The binder covers a greasy face of the target: one helix rich in aromatic and aliphatic side chains, and the strands beside it, where lysines and exposed backbone add polar partners. The target is a bacterial Pleckstrin homology domain-containing protein from Flavobacterium. The binder is a 70-residue minibinder. All structures and binding outcomes here come from computation; none has been measured.

Target sequence: MFAVFIAIVTMFYFSLQDNQIEINDNIVKIKGNYGINLKTSEIKSIELVNELPKISIKTNGFALQTIKKGKFKTKNGENVKLFINSIKQPIIYITTNNNEKIYYSSKEKSNEEIFDQLKNEMKK

Starting binder sequence: EPPPSLKMQSVMAALYLKHQFSNELYKKMEKSDLSDEEKEKAEEAINKLDEELEAELIKLAEKVEKEDAQ

A model of the two together, with the target as the first chain:
């Protein structure tokens, strides 16, 4: 019981950690719980946006106040993957060739700088 | 920084476990034979439960935070 309790508290802390993003070698990797790997060839568009769509329900993820991570459904019925670590604007919006919709915002790093890195990787 | 108190750790564990529970409820509802209308009502119920539990746990966290500061 004690070890399970510690593990649960530890998982809570991991859910609060900023999602590290690695951008190199035609790969975009968003680390952490619910993380994803994308080949740049799978990415259709990358945009900066100022707000999330309105969320209807968390389908498989974690949320606490402004932090939202994992799979959600919007009020329009769209499935989205969120990696939202703060209320900071802008938010990075990625769509894939399979119409996956991904929103990313770092707490600790500049989202504008991450966006520039993403765009540069797409040019390769 | 000092580690959070045992009371605060318990609130943190509850906040995490709430999501595991609601994630599993959604999964079971999605796999069910419920009609589209019944699934919509179930989604609303899951969301309301999740919101109400979070609100109560946040209130408890605030109380514990004040107690820990004294």
């Amino acid at each position: 019981m004690f070890a399970v309790f510690i593990a649960i508290v530890t998982m809570f802390y991991f859910s609060l950690q900023d999602n590290q993003i690695e951008i190199n070698d035609n790969i975009v990797k968003i680390k952490g719980n619910y993380g994803i790997n994308l080949k740049t060839s799978e990415i259709k568009s990358i945009e900066l946006v100022n707000e999330l769509p309105k969320i209807s329900i968390k389908t498989n993820g974690f949320a606490l106040q402004t932090i939202k991570k994992g799979k959600f459904k919007t009020k329009n019925g769209e499935n989205v993957k969120l990696f939202i670590n703060s209320i900071k604007q802008p938010i990075i919006y990625i769509t894939t060739n399979n119409n996956e919709k991904i929103y990313y915002s770092s707490k600790e790093k500049s989202n504008e700088e991450i966006f520039d890195q993403l765009k540069n990787e797409m040019k390769k | 920084e000092p580690p959070p108190s045992l009371k605060m750790q318990s609130v943190m564990a509850a906040l995490y476990l709430k999501h595991q529970f609601s994630n599993e409820l959604y999964k079971k509802m999605e796999k069910s034979d419920l009609s589209d209308e019944e699934k919509e009502k179930a989604e609303e119920a899951i969301n309301k439960l999740d919101e109400e539990l979070e609100a109560e746990l946040i209130k408890l966290a605030e109380k514990v935070e004040k107690e820990d500061a004294q």

On the target, F5, I8, V9, M11, F12 and Y13 line the helix, while I57, F62 and L64 extend the greasy area across the strands. K58, N60 and K73 supply polar contacts. The binder's helix 1 does most of the covering: L6, Q9, M12, A13, L15, Y16 and L17 meet the greasy side, and H19, S22, N23 and Y26 reach the strands. Helix 2 adds E43, I46 and E54. The starting design is the first incumbent, and each trial is compared with the incumbent of the moment.

## Trial 1: Q9N/L17R/E43I

What happens when two helix 1 positions and one helix 2 position change together? The triple swap scores far below the incumbent, which stays. Before, Q9 packs against the target's F5 and V9, L17 against I8, and E43 against I57 while forming a salt bridge with K73. The variant has no dependable modelled pose. L17R puts a charge where a greasy side chain met I8, which may hurt, but the three effects can't be separated.

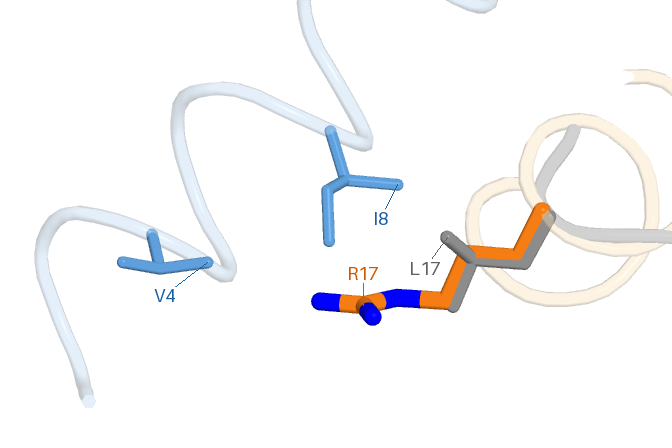
L17R laid onto the starting design's pose near target residues V4 and I8, with the old side chain gray, the new one orange and the target blue. These views use one predicted model apiece and draw its polar contacts as dashes; the text goes by what most predictions agree on, which may be fewer bonds.

## Trial 2: P4F

Can the loop before helix 1 take a large aromatic in place of proline? By the model, P4F is far less likely to bind, and the incumbent stays. P4 rests against the target's Y13; F4 holds no lasting contact. Binder M12 also loses Y13, and H19 loses its hydrogen bond to K58. The added bulk probably fits poorly here.

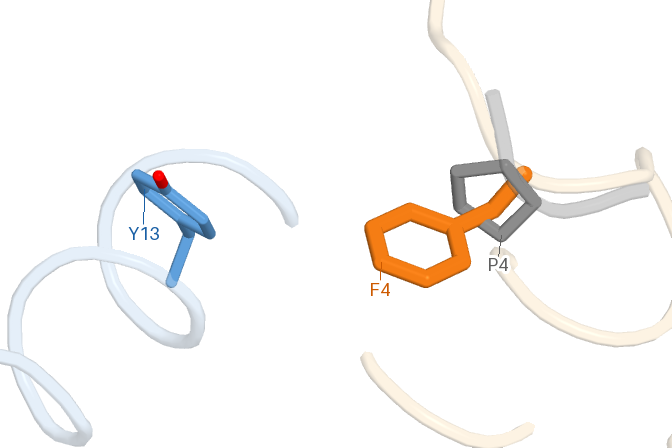
P4F beside target residue Y13.

## Trial 3: L15I

Does the shape of a greasy side chain matter in the middle of helix 1? L15I ranks better and becomes the incumbent. Both leucine and isoleucine pack against the target's F12 and L64, so the listed contacts don't explain the gain. Isoleucine's branch nearer the backbone may simply suit this spot better.

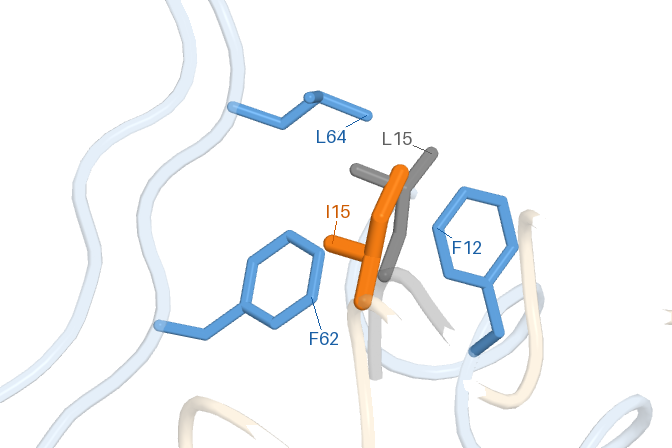
L15I beside target residues F12, F62 and L64.

## Trial 4: M12S/Y26S/N47Q

What if two large helix 1 side chains shrink to serine while N47, on helix 2, lengthens? Predicted affinity decreases sharply, and the L15I design remains the incumbent. There, M12 covers the target's F12 and Y13, Y26 packs on T59 and hydrogen-bonds to K73, and N47 touches I57. No trustworthy pose emerges for the variant. Losing greasy and aromatic surface is a likely factor, though the trial doesn't isolate any one swap.

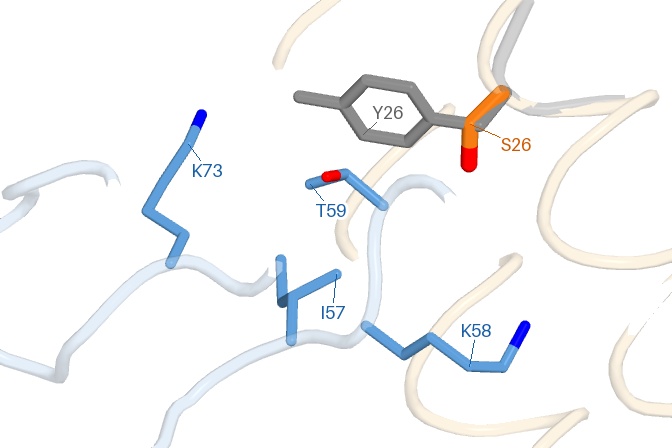
Y26S laid onto the earlier design's pose near target residues I57, K58, T59 and K73.

## Trial 5: Q9N

Can Q9 be shortened by one carbon while keeping its amide? On its own, Q9N ranks far worse, so it is not carried forward. Q9 packs against the target's F5 and V9, and the model can't place the asparagine variant reliably. The shorter side chain may cover those two residues less well.

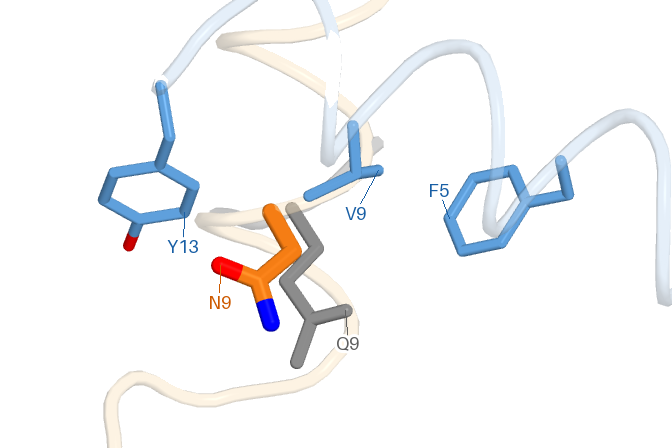
Q9N laid onto the earlier design's pose near target residues F5, V9 and Y13.

## Trial 6: S22G

How much does the small hydroxyl of S22, on helix 1, contribute? S22G scores below the incumbent, a plain loss, and is dropped. S22 hydrogen-bonds to the target's K58, whereas glycine has no side chain to do so and keeps no lasting contact. The missing hydroxyl is a reasonable explanation.

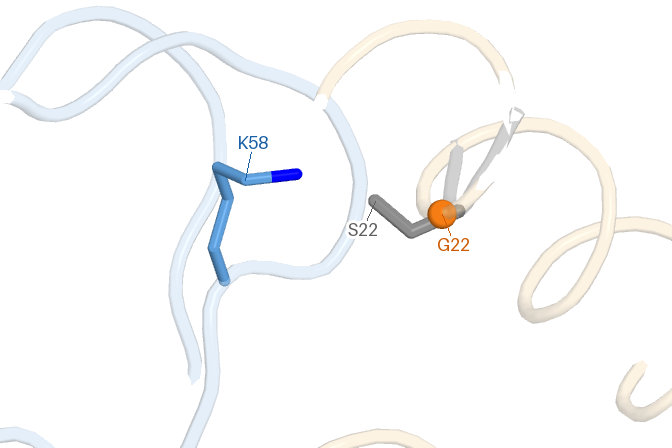
S22G beside target residue K58.

## Trial 7: Y16E

Will an acid do in place of the tyrosine at the heart of helix 1? Y16E is expected to reduce affinity greatly, and the incumbent stays. Y16 packs against I8, M11, F12 and F62 of the target, a thoroughly greasy group. The glutamate variant has no reliable pose. A negative charge probably suits that setting badly.

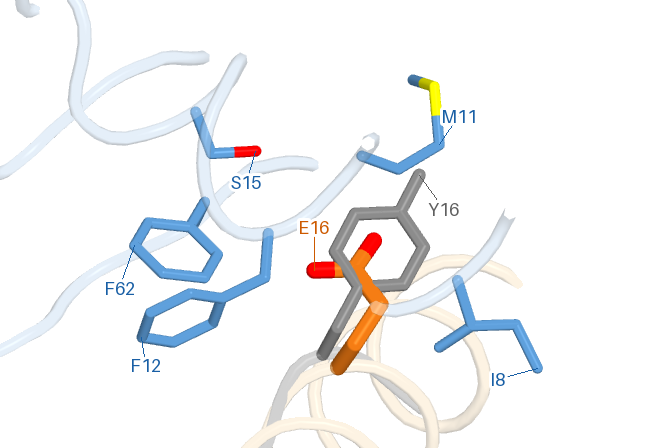
Y16E laid onto the earlier design's pose near target residues I8, M11, F12, S15 and F62.

## Trial 8: A13F

Does more greasy surface help at A13, on the buried side of helix 1? A13F scores far below the incumbent and is discarded. Both side chains touch the target's F5 and I8. Elsewhere, I46 gains packing on I57 and N47 a hydrogen bond to the backbone of S56, so counting contacts would mislead. Phenylalanine is much larger than alanine and may crowd this spot.

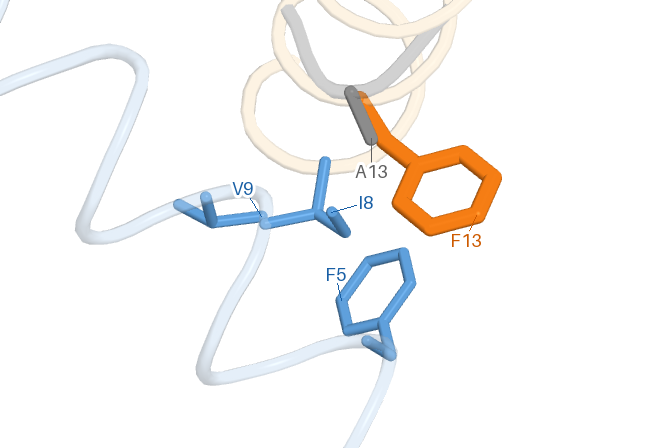
A13F beside target residues F5, I8 and V9.

## Trial 9: S22Y

Could a tyrosine, which also carries a hydroxyl, replace S22? By the model, S22Y is far less likely to bind, and S22 stays. The serine's hydrogen bond to the target's K58 fades to a glancing touch. N47 gains a hydrogen bond to the backbone of S56 and D50 a salt bridge with K58, but Y16 loses F62 and H19 loses A63. The ring's size is a likely problem.

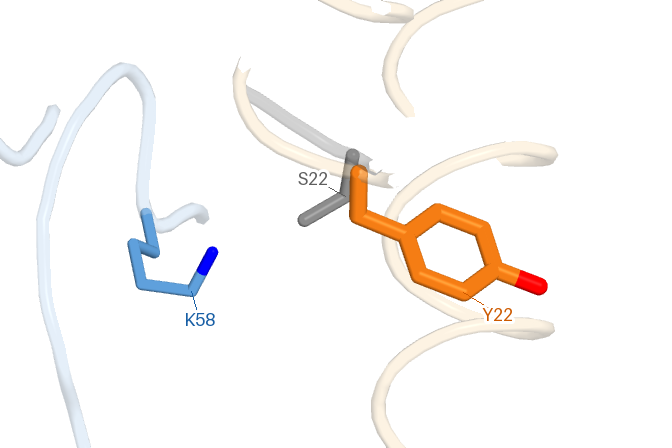
S22Y beside target residue K58.

## Trial 10: S22D

Would a negative charge at position 22 make better use of K58? S22D ranks far worse, and the incumbent is unchanged. The modelled contact turns from a hydrogen bond into a salt bridge with that target lysine. On paper this looks attractive, and the contacts don't explain the loss.

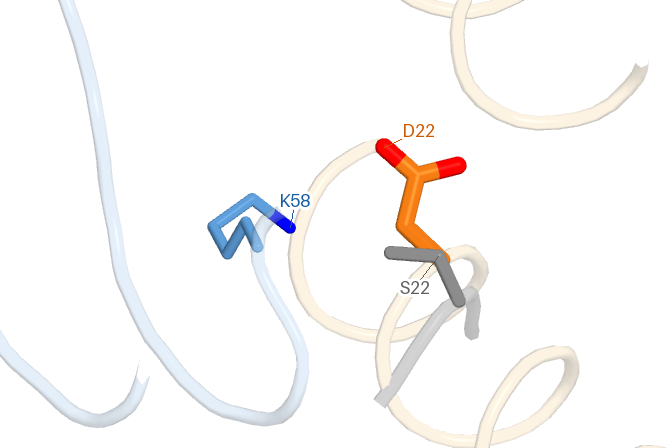
S22D beside target residue K58.

## Trial 11: E54R

What does reversing the charge at E54, on helix 2, do? Predicted affinity decreases by a large margin, so E54 stays. In the incumbent it only grazes the target's A63, and the arginine variant has no dependable pose. So slight a contact gives little basis for explaining so large a loss.

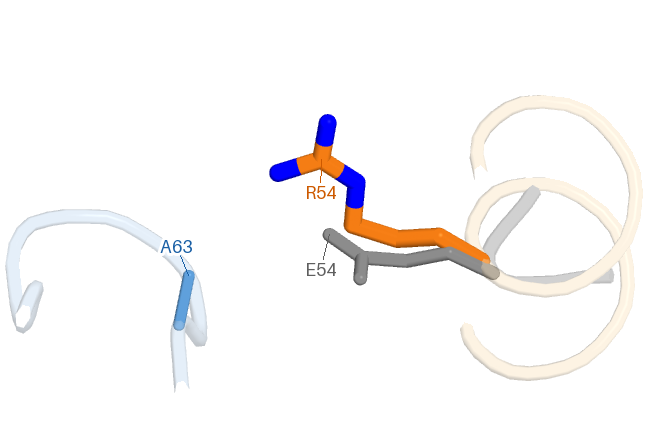
E54R laid onto the earlier design's pose near target residue A63.

## Trial 12: D50E

Does a longer acid help at D50, on helix 2? D50E scores level with the incumbent, which is kept. Aspartate merely brushes the target's K58, while glutamate forms a salt bridge with it. The extra length may allow that reach, yet the new contact brings no predicted benefit.

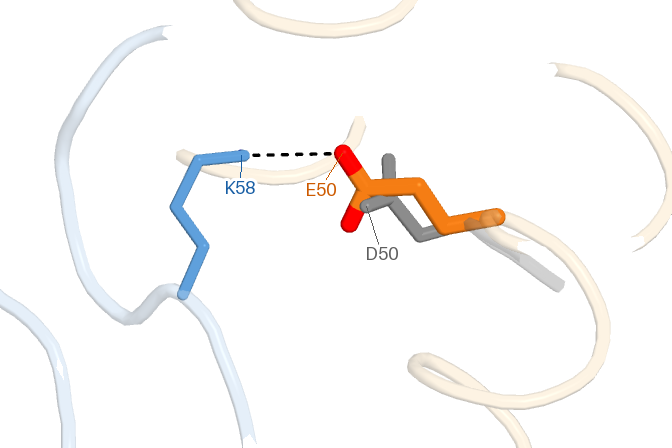
D50E beside target residue K58.

## Trial 13: A13S/Y26R/E54A

What if A13 becomes polar, Y26 turns from aromatic to charged, and E54 is trimmed to alanine? The combination ranks far worse, and none of it is kept. A13 packs on the target's F5 and I8; Y26 packs on T59 and hydrogen-bonds to K73; E54 barely meets A63. The variant's pose is unreliable. Placing arginine near K73 could cause repulsion, but the blame can't be divided.

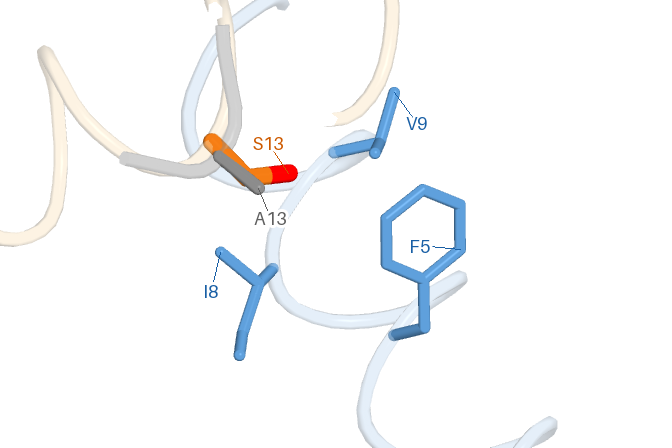
A13S laid onto the earlier design's pose near target residues F5, I8 and V9.

## Trial 14: S22T

Can position 22 keep its hydroxyl and take on one methyl group? S22T is expected to enhance affinity, and it becomes the incumbent alongside L15I. The hydrogen bond to the target's K58 remains, and N47 gains one to the backbone of S56. The modest extra greasy surface may help while the hydroxyl is preserved.

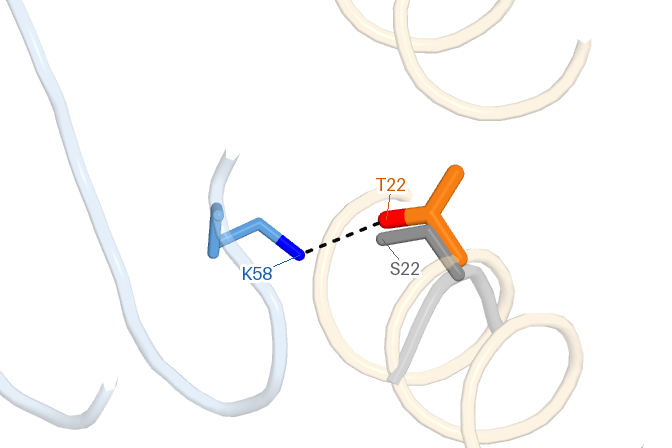
S22T beside target residue K58.

## Trial 15: S10T/H19N/N47S

How do three swaps among small or polar side chains fare together? The trio scores above the incumbent, and all three are carried forward. T10 grazes the target's F5 as S10 did. N19 keeps packing on K58 and F62 and its side chain's hydrogen bond to the backbone of A63, but gives up the side-chain hydrogen bond to K58 and the packing on A63. S47 retains N47's contacts with S56 and I57. Elsewhere, I46 packs on I57, and E54 gains L64 and the backbone of Q65. Those additions may contribute, but no single swap earns the credit.

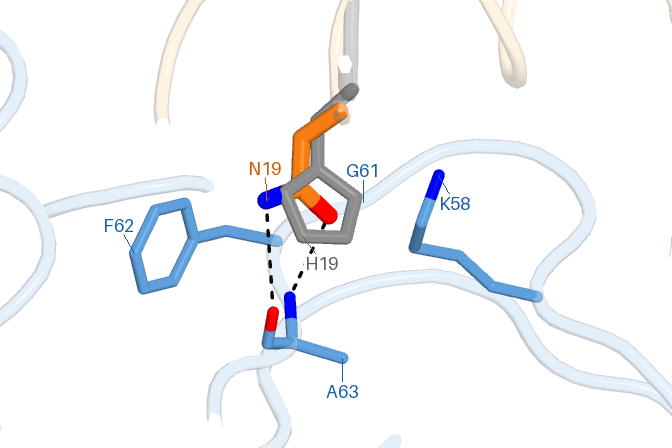
H19N beside target residues K58, G61, F62 and A63.

## Trial 16: P4R

Can the loop position hold a long, charged side chain? P4R ranks far worse, so proline remains. P4 packs against the target's Y13, and the arginine variant has no reliable pose. Arginine is larger as well as charged, and either trait may disturb this small contact.

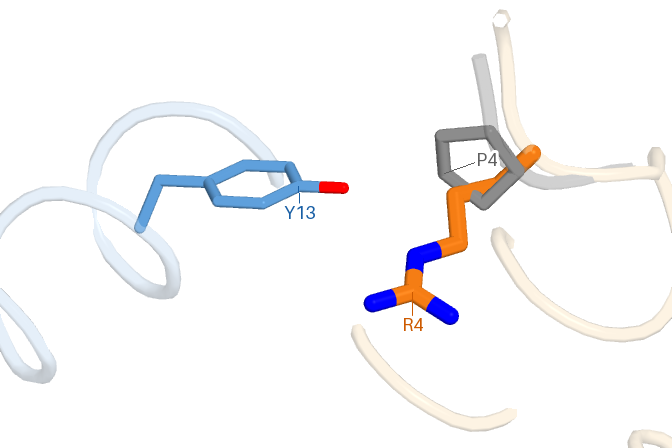
P4R laid onto the earlier design's pose near target residue Y13.

## Trial 17: N23F/E43D/S47D

What follows when N23 becomes aromatic, E43 shortens and S47 gains a charge? Predicted affinity decreases greatly, and the incumbent stands. N23 hydrogen-bonds to the target's K58, N60 and the backbone of G61; E43 pairs with K73 and packs on I57; S47 meets S56 and I57. No pose can be trusted for the variant. Phenylalanine can't replace N23's side-chain hydrogen bonds, a probable cost, though the other swaps may matter too.

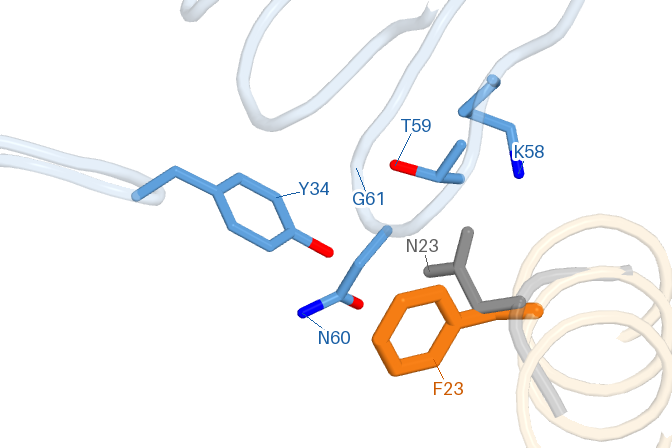
N23F laid onto the earlier design's pose near target residues Y34, K58, T59, N60 and G61.

## Trial 18: D50F

Could an aromatic side chain serve at D50? By the model, D50F is far less likely to bind, and D50 stays. The aspartate only brushes the target's K58, and the phenylalanine variant has no dependable pose. Swapping a charged side chain for a large greasy one may suit this edge poorly, but the faint original contact explains little.

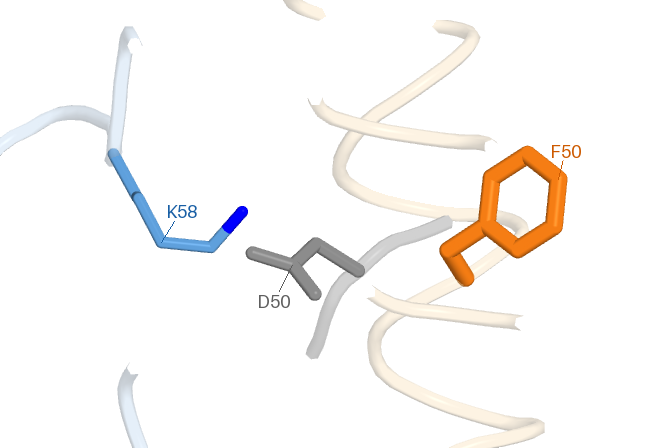
D50F laid onto the earlier design's pose near target residue K58.

## The final design

The best design is the one from trial 15, carrying S10T, L15I, H19N, S22T and N47S. It ranks far better than the start, and its modelled interface is confident.

Final binder sequence: EPPPSLKMQTVMAAIYLKNQFTNELYKKMEKSDLSDEEKEKAEEAISKLDEELEAELIKLAEKVEKEDAQ

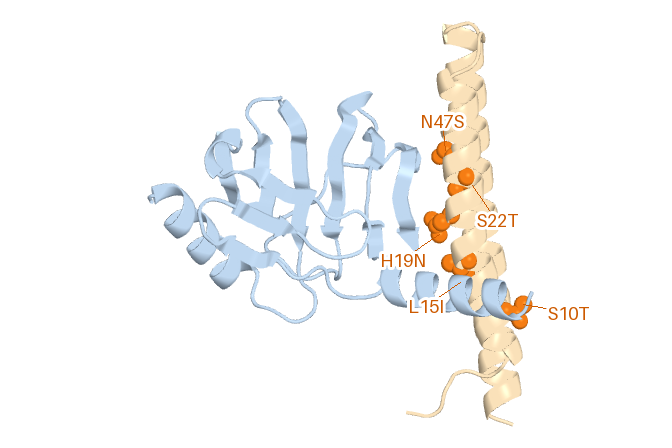
The whole final complex, with the target pale blue, the binder pale orange and the side chains that differ from the start as orange spheres.

## What this target wants

The predictions favor a greasy helix 1 against the target's helix. Y16 carries much of that contact, and an acid there fares badly. Position 15 favors isoleucine over leucine. Q9 should keep its length, A13 should not become phenylalanine, and P4 should not become phenylalanine or arginine. M12 and L17 look best left greasy, though their replacements were tried only in combinations.

Toward the strands, position 22 wants a small, uncharged side chain with a hydroxyl: threonine beats serine, while glycine, tyrosine and aspartate all lose. N23 and Y26 supply polar and aromatic contacts worth keeping, with the doubt that comes from grouped swaps. Asparagine at 19 and serine at 47 are acceptable within the winning trio.

On helix 2, E43's pairing with K73 seems worth preserving, again on grouped evidence. E54 should not become arginine. Position 50 accepts either acid but not phenylalanine. Above all, a new contact is no guarantee: S22D and D50E both gain a salt bridge with K58, and neither is predicted to improve binding.